# Designing a helical minibinder against a DUF427 protein

This site on a bacterial DUF427 domain-containing protein posed a problem of mixed chemistry. Tyrosine and proline rings offered nonpolar surface, but among them lay hydroxyls, charged side chains and backbone groups that are costly to remove from water unless they find new partners. An 84-residue minibinder had to accommodate both kinds of surface, spread over strands and loops.

Target sequence: MTDRPVLEPSAAHPITVAPTGRHVVVRLNGEVVAETDAALTLQEASYPAVQYIPMTDVPAERLRPSDTATYCPYKGEAGYFDVVAGGQTVADAVWTYRDPYPAVAQIAGHVAFYADKADITVDP

Starting binder sequence: SELERLYEKQLNFMRNMLDYLRDAMKKAKEVSEESIRKFKRLQEIRDEHIENRHDRKALIELHEEFKKIAVKLIDLLAEAIHPQ

Computed backbone of the complex, before any changes:
Amino acid sequence: MTDRPVLEPSAAHPITVAPTGRHVVVRLNGEVVAETDAALTLQEASYPAVQYIPMTDVPAERLRPSDTATYCPYKGEAGYFDVVAGGQTVADAVWTYRDPYPAVAQIAGHVAFYADKADITVDP
Amino acid sequence: SELERLYEKQLNFMRNMLDYLRDAMKKAKEVSEESIRKFKRLQEIRDEHIENRHDRKALIELHEEFKKIAVKLIDLLAEAIHPQ
């Protein structure tokens, strides 16, 4: 069997996760699809920060399971959801690491939205 | 031996990483010349690692160089292979 490679965060590729500490609202197609005070901010290498939102703060009717999956050597396997908003279904707009590796264990039970598919505001 | 176990563990990691990166490059819409050069360098390091299987210092140094380059190649391919 082929094992997937595993990498640990380091100075060359740092990853931090911390409470956002601000109100976060996600809008898609003109509708609020998520709202929380309990988001986590993930900062990875030189990438833009990502808001991880507790899945329980996203109305279940907004999320449609997707068969899409990807793999990150630092975080594990990501699964995806389509998002229902404004009479439309937007494919693979949301991801989640259901069983994240220990270095990012805090993002378990959270989802993140693609910033090019949704409008994410922090402390509006 | 411990040296043989180190060699086999490192080689297995290199092979699995090369398979993963090759698949990621196939799925990417565009693959830069820099990405191709880094992938070729990873293959060269794997081959040098095999040639130096009896030299503990070389194995450690080659494995560290491999990881450094692999991390950079992952960064170049990031949006093609997984979300942040």
């Amino acid at each position: 069997m082929t094992d997937r490679p595993v990498l640990e965060p380091s100075a060359a590729h740092p990853i931090t996760v911390a409470p956002t500490g601000r109100h976060v609202v996600v809008r898609l197609n003109g509708e609020v699809v998520a709202e929380t005070d309990a988001a986590l901010t993930l900062q990875e290498a030189s990438y833009p920060a990502v808001q991880y939102i507790p899945m329980t703060d996203v109305p279940a009717e907004r999320l449609r399971p997707s068969d899409t999956a990807t793999y990150c050597p630092y975080k594990g396997e990501a699964g995806y959801f389509d998002v229902v908003a404004g009479g439309q279904t937007v494919a693979d707009a949301v991801w989640t690491y259901r069983d994240p590796y220990p270095a990012v264990a805090q993002i378990a039970g959270h989802v993140a939205f693609y910033a090019d598919k949704a409008d994410i505001t922090v402390d509006p | 031996s411990e040296l043989e176990r180190l060699y086999e563990k490192q080689l297995n990691f290199m092979r699995n990483m090369l398979d993963y990166l090759r698949d990621a490059m196939k799925k990417a819409k565009e693959v830069s010349e820099e990405s191709i050069r880094k992938f070729k360098r990873l293959q060269e390091i794997r081959d040098e690692h095999i040639e130096n299987r009896h030299d503990r210092k070389a194995l450690i140094e080659l494995h560290e160089e491999f990881k450094k380059i692999a991390v950079k190649l992952i960064d170049l391919l990031a949006e093609a292979i997984h979300p942040q």

All structures and binding outcomes here were computed, and none was measured.

In the starting design, the binder's first helix presented Phe13, Asn16, Met17 and Tyr20 to the target's N-terminal segment and the surface around target Pro73. Its third helix reached target His13 and Tyr47, while its C-terminal tail, His82 to Gln84, lay among aromatic target side chains. Each variant carried a single substitution and was compared with the incumbent, the best design up to that point.

## The C-terminal tail

His82Trp, in the binder's tail, was predicted to leave binding about the same. Histidine had rested against target Tyr71 and Cys72, whereas the larger indole lay against Cys72, Pro73 and Tyr74. Nearby, the backbone of binder Gln84 lost its hydrogen bond to target Lys75. The new packing may simply have offset these losses, and the starting design remained the incumbent.

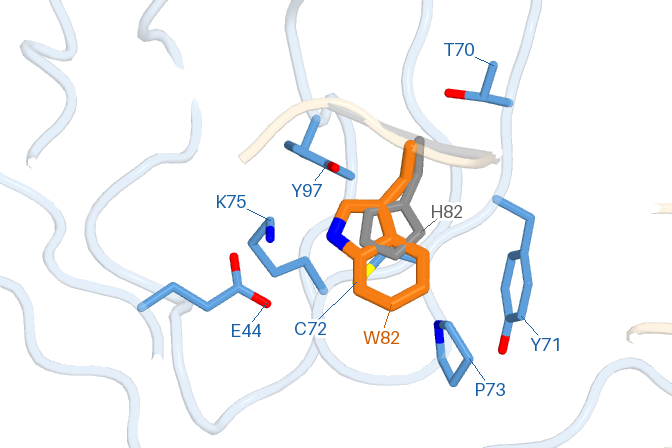
His82Trp, with the old side chain in gray, the new one in orange, and target residues including Tyr71, Cys72, Pro73 and Lys75 in blue. Dashes in these pictures mark polar contacts in a single prediction; the discussion ignores those that don't recur across predictions.

At the binder's C-terminus, Gln84Arg was predicted to be tolerated, without benefit. Like glutamine, arginine leaned on target Tyr47 while its backbone hydrogen-bonded to target Tyr52 and Lys75. The added positive charge found no new partner, and the substitution was not kept.

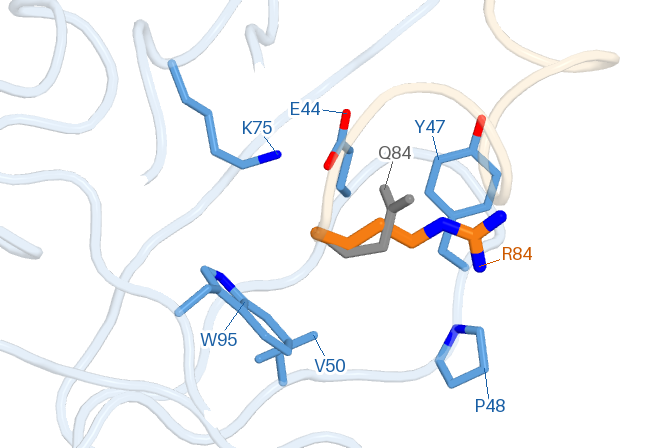
Gln84Arg beside target Glu44, Tyr47, Val50, Lys75 and Trp95.

## The faces of the first and third helices

Asn16Tyr, in the first helix, made little difference to predicted affinity. Asparagine had touched target Asp3 and hydrogen-bonded to its backbone. Tyrosine gave up that bond but extended along target Asp3, Arg4 and Pro5, apparently an even exchange of a polar interaction for broader packing. Asn16 stayed.

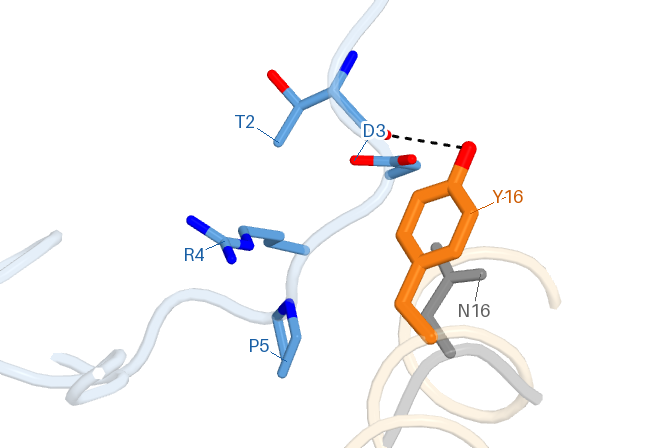
Asn16Tyr alongside target Thr2, Asp3, Arg4 and Pro5.

One helical turn farther along, Tyr20Trp was expected neither to enhance nor to reduce affinity appreciably. The binder's tyrosine had covered target Pro5, Tyr71 and Pro73 and formed a hydrogen bond to the Tyr71 backbone. Tryptophan covered the same residues without that bond, and binder Asn16 also lost its bond to the target Asp3 backbone. Although not adopted, the variant suggested that covering this cluster of rings mattered more than hydrogen bonding to it.

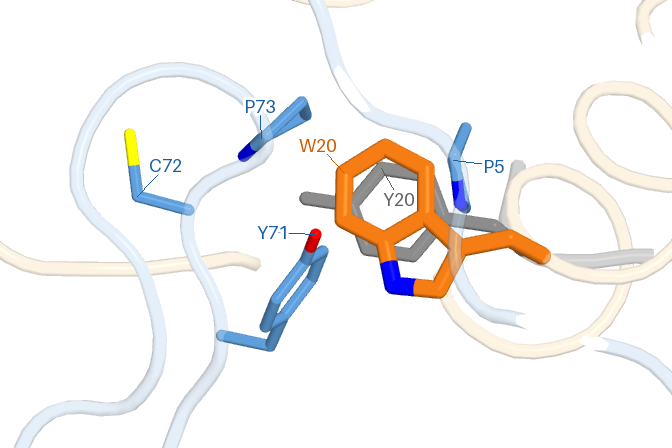
Tyr20Trp with target Pro5, Tyr71, Cys72 and Pro73.

Tyr20Thr was predicted to weaken binding severely. The short threonine only grazed target Pro5 and Tyr71, losing the contact with Pro73 and the hydrogen bond to the target backbone. Binder Phe13 gained a contact with target Pro5, but this did not compensate. Lost nonpolar coverage was the likely cause, perhaps compounded by the poor fit of a β-branched residue in a helix.

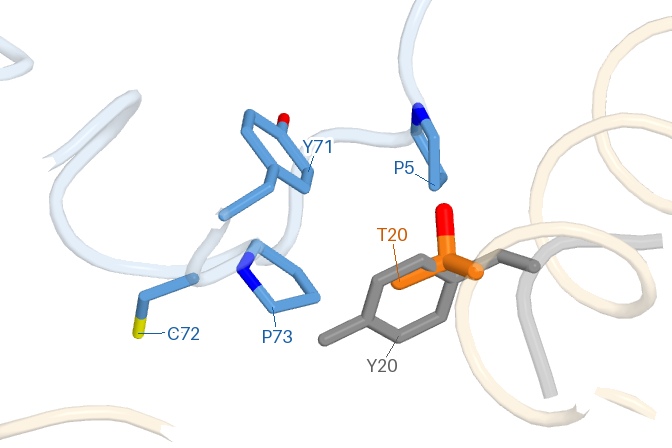
Tyr20Thr facing target Pro5, Tyr71, Cys72 and Pro73.

Earlier in the same helix, Phe13Pro was predicted to be damaging. The phenyl ring had lain against target Leu7, whereas proline made no lasting contact with the target. Proline also lacks the amide hydrogen needed for regular helical bonding, so the penalty could have reflected lost hydrophobic packing, a disturbed helix, or both.

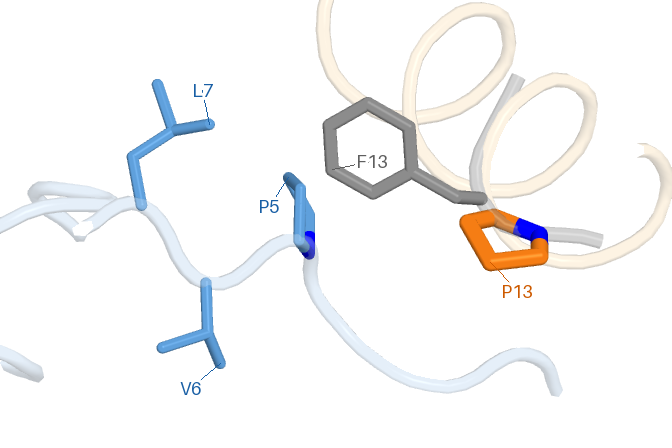
Phe13Pro near target Pro5, Val6 and Leu7.

With Asn16His, expected affinity was essentially unchanged. Histidine reproduced asparagine's contact with target Asp3, including the hydrogen bond to its backbone. An imidazole NH can stand in for an amide as a donor, which plausibly explained the tie. The starting design was still the incumbent.

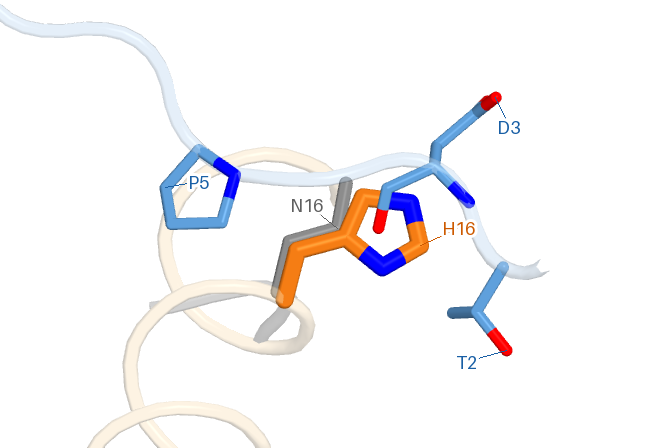
Asn16His next to target Thr2, Asp3 and Pro5.

In the third helix, Asp75His was predicted to be neutral for binding. Aspartate had hydrogen-bonded to target His13 and Tyr47. Histidine instead bonded to target Ser46 and rested against Tyr47. This part of the target seemed to accept more than one polar arrangement, but with nothing gained, Asp75 was retained.

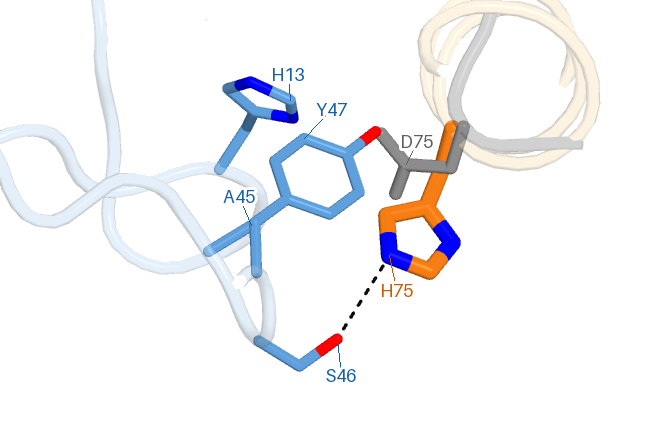
Asp75His among target His13, Ala45, Ser46 and Tyr47.

Back in the first helix, Tyr20Phe was predicted to boost binding. Removing the hydroxyl eliminated the hydrogen bond to the backbone of target Tyr71, while the ring stayed against target Pro5, Tyr71 and Pro73. No new contact accounted for the gain. One interpretation was that the hydroxyl had cost more to strip of water than its bond repaid, so that a purely nonpolar ring suited the patch better. The Phe20 variant became the incumbent.

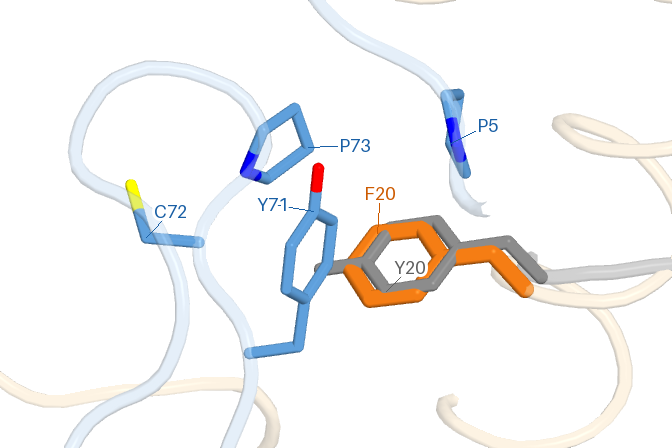
Tyr20Phe set against target Pro5, Tyr71, Cys72 and Pro73.

## The tail near target Glu44

Made on the Phe20 background, His82Tyr was predicted to strengthen binding further. Histidine had contacted target Tyr71 and Cys72; tyrosine fitted against Glu44, Cys72 and Pro73 and hydrogen-bonded to Glu44. A phenolic hydroxyl is a good donor to a carboxylate. Tryptophan at this position had also reached target Pro73, but without engaging Glu44 or bringing a net gain, which pointed to the new polar pairing more than to ring size.

Tyr82 joined Phe20 in the new incumbent. Together they suggested that the worth of a hydroxyl depended on its partner and surroundings, since one step forward had removed such a group and the next had added one.

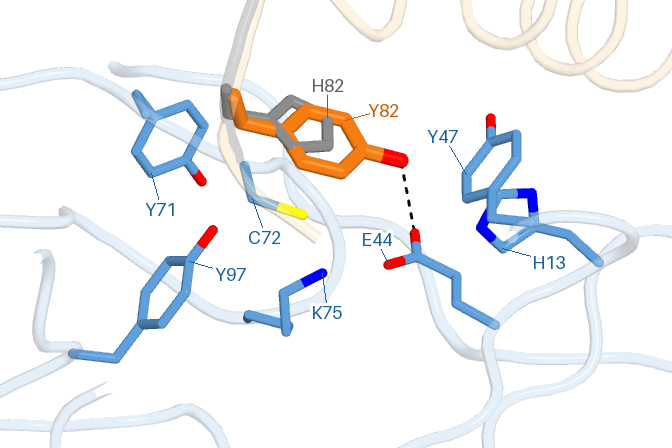
His82Tyr surrounded by target residues including Glu44, Tyr47, Tyr71 and Cys72.

## The helical contacts and their margins

Val71Gln, in the binder's third helix, was expected to reduce affinity. Valine had only brushed target Leu7, Ala12, His13 and Tyr74. Glutamine made firmer contact with His13 and a hydrogen bond to Tyr74, so the contacts alone did not explain the decline. Placing an amide in partly nonpolar surroundings may have carried a desolvation cost, and the binder kept Val71.

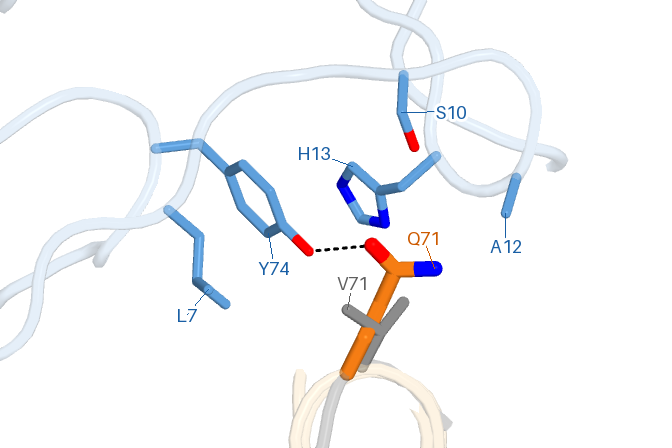
Val71Gln with target Leu7, Ala12, His13 and Tyr74.

Predicted binding hardly moved with Asp19Glu in the first helix. Aspartate had made only glancing contact with target Thr2, and the longer glutamate had no persistent partner. The position appeared too peripheral for a charge-preserving substitution to matter, and the incumbent stood.

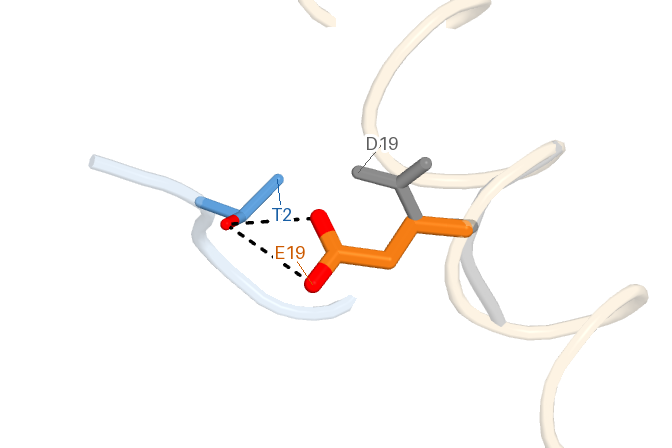
Asp19Glu and target Thr2.

Phe20Met was predicted to be tolerated, roughly matching the incumbent without replacing it. Where phenylalanine had spanned target Pro5, Tyr71 and Pro73, methionine held on to Pro73 alone, while binder Phe13 picked up contact with target Pro5. An aromatic ring therefore seemed dispensable here, provided the side chain was long and nonpolar, and the neighboring residue may have shared the work.

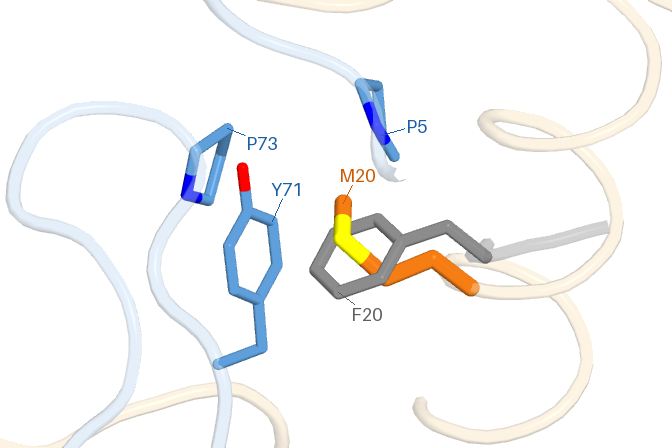
Phe20Met opposite target Pro5, Tyr71 and Pro73.

In the third helix, Asp75Val was predicted to diminish binding. Valine could not reproduce aspartate's hydrogen bonds to target His13 and Tyr47, and it scarcely reached either residue. Because histidine had been tolerated here while making a different hydrogen bond, the likely requirement was a side chain capable of polar bonding, with or without a negative charge.

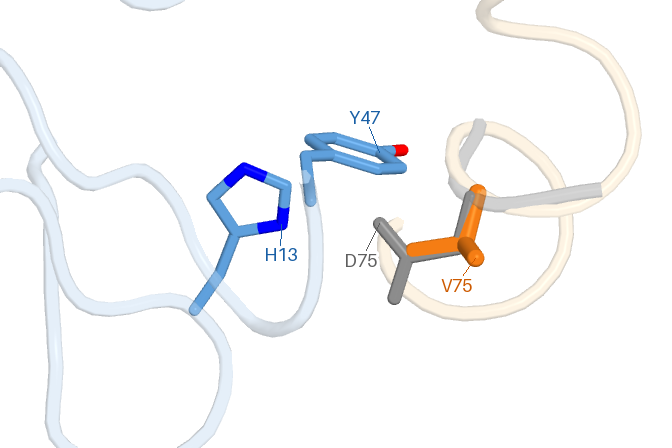
Asp75Val beside target His13 and Tyr47.

Lower affinity was expected for Phe20Asn. Asparagine kept the contact with target Pro5 but lost those with Tyr71 and Pro73. Like threonine, it was probably too short and polar for this surface. Tyrosine, tryptophan, phenylalanine and methionine had all reached target Pro73, whereas the residues that fared badly had not.

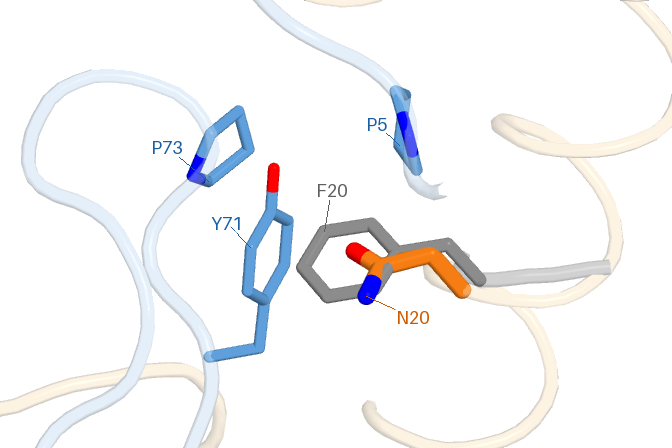
Phe20Asn near target Pro5, Tyr71 and Pro73.

## The tip of the tail and its aromatic surroundings

Gln84Pro left predicted binding about where it was. Proline preserved the contact with target Tyr47 and the backbone hydrogen bonds to target Tyr52 and Lys75, and it added packing against target Val50 and Trp95. The contacts did not reveal why this brought no gain, and Gln84 stayed. Unlike proline at binder position 13, a proline at the chain's end had no helix to disrupt.

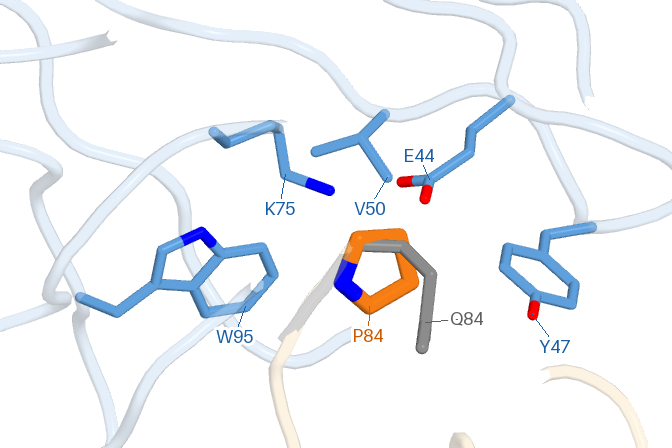
Gln84Pro among target Tyr47, Val50, Lys75 and Trp95.

Gln84Lys was likewise predicted to have no appreciable effect on affinity. Lysine lay against target Tyr47 and kept the same backbone bonds as glutamine, although binder Asn16 lost its hydrogen bond to the target Asp3 backbone. The incumbent was unchanged. The similar showing of glutamine, arginine, proline and lysine implied that position 84 contributed mainly through its backbone.

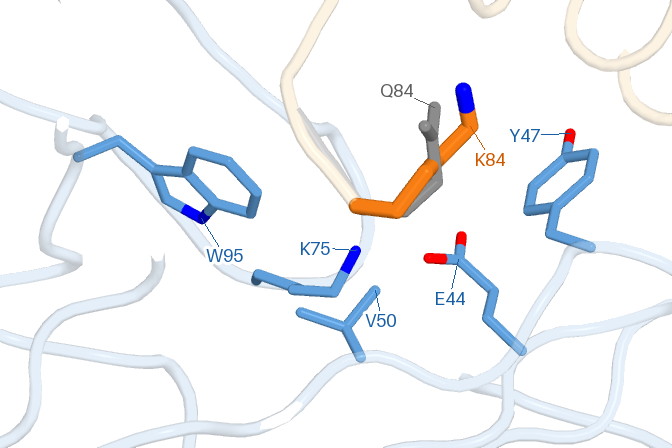
Gln84Lys with target Glu44, Tyr47, Val50, Lys75 and Trp95.

At the adjacent tail position, Pro83Phe was predicted to weaken binding. Proline had nestled among target Ala78, Tyr80, Trp95, Tyr97 and Tyr114, with its backbone hydrogen-bonded to Tyr97. Phenylalanine merely skimmed Tyr114. The disturbance spread along the tail: binder Tyr82 exchanged its packing against target Glu44 and Pro73 for contact with target Tyr47, while binder Gln84 lost its own contact with Tyr47. The compact proline ring probably both fitted the pocket and fixed the tail's shape in a way that phenylalanine could not, and Pro83 was retained.

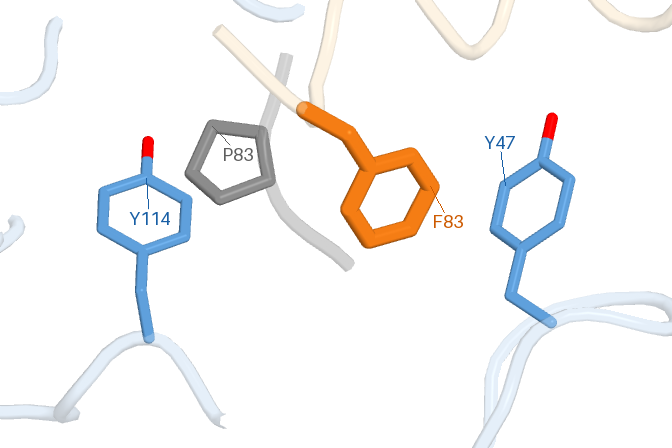
Pro83Phe with target Tyr47 and Tyr114, the previous binder superimposed on the new pose.

## The interface as a whole

The best design carried Tyr20Phe/His82Tyr. It was predicted to bind far more strongly than the starting design, and its interface was modelled with confidence.

Final binder sequence: SELERLYEKQLNFMRNMLDFLRDAMKKAKEVSEESIRKFKRLQEIRDEHIENRHDRKALIELHEEFKKIAVKLIDLLAEAIYPQ

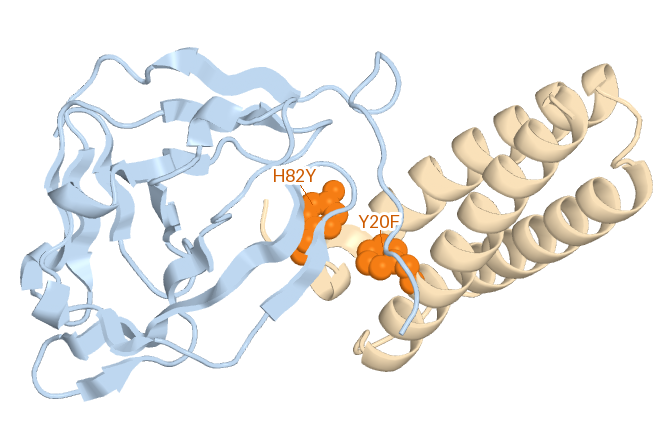
The whole final complex, with the target in pale blue, the binder in pale orange and the Tyr20Phe/His82Tyr side chains as orange spheres.

On the binder's first helix, the predictions favored a sizeable nonpolar residue at position 20, either phenylalanine or methionine, reaching target Pro73. Short polar side chains were the ones to avoid there. Binder Phe13 and Met17 extended the hydrophobic face over target Leu7 and Pro5, and proline was disfavored at position 13. Positions 16 and 19 were indifferent to the substitutions tried.

On the third helix, they favored a hydrogen-bonding residue at position 75, with aspartate or histidine preferred to valine near target Tyr47, which binder Ala78 also touched. At binder position 71 the preference ran the other way, with valine ahead of glutamine despite the latter's added hydrogen bond.

In the tail, the predictions favored tyrosine at position 82 to pair with target Glu44, and proline over the bulkier phenylalanine at position 83 to occupy the aromatic pocket. Position 84 accepted varied side chains, all of which left its backbone bonded to target Tyr52 and Lys75.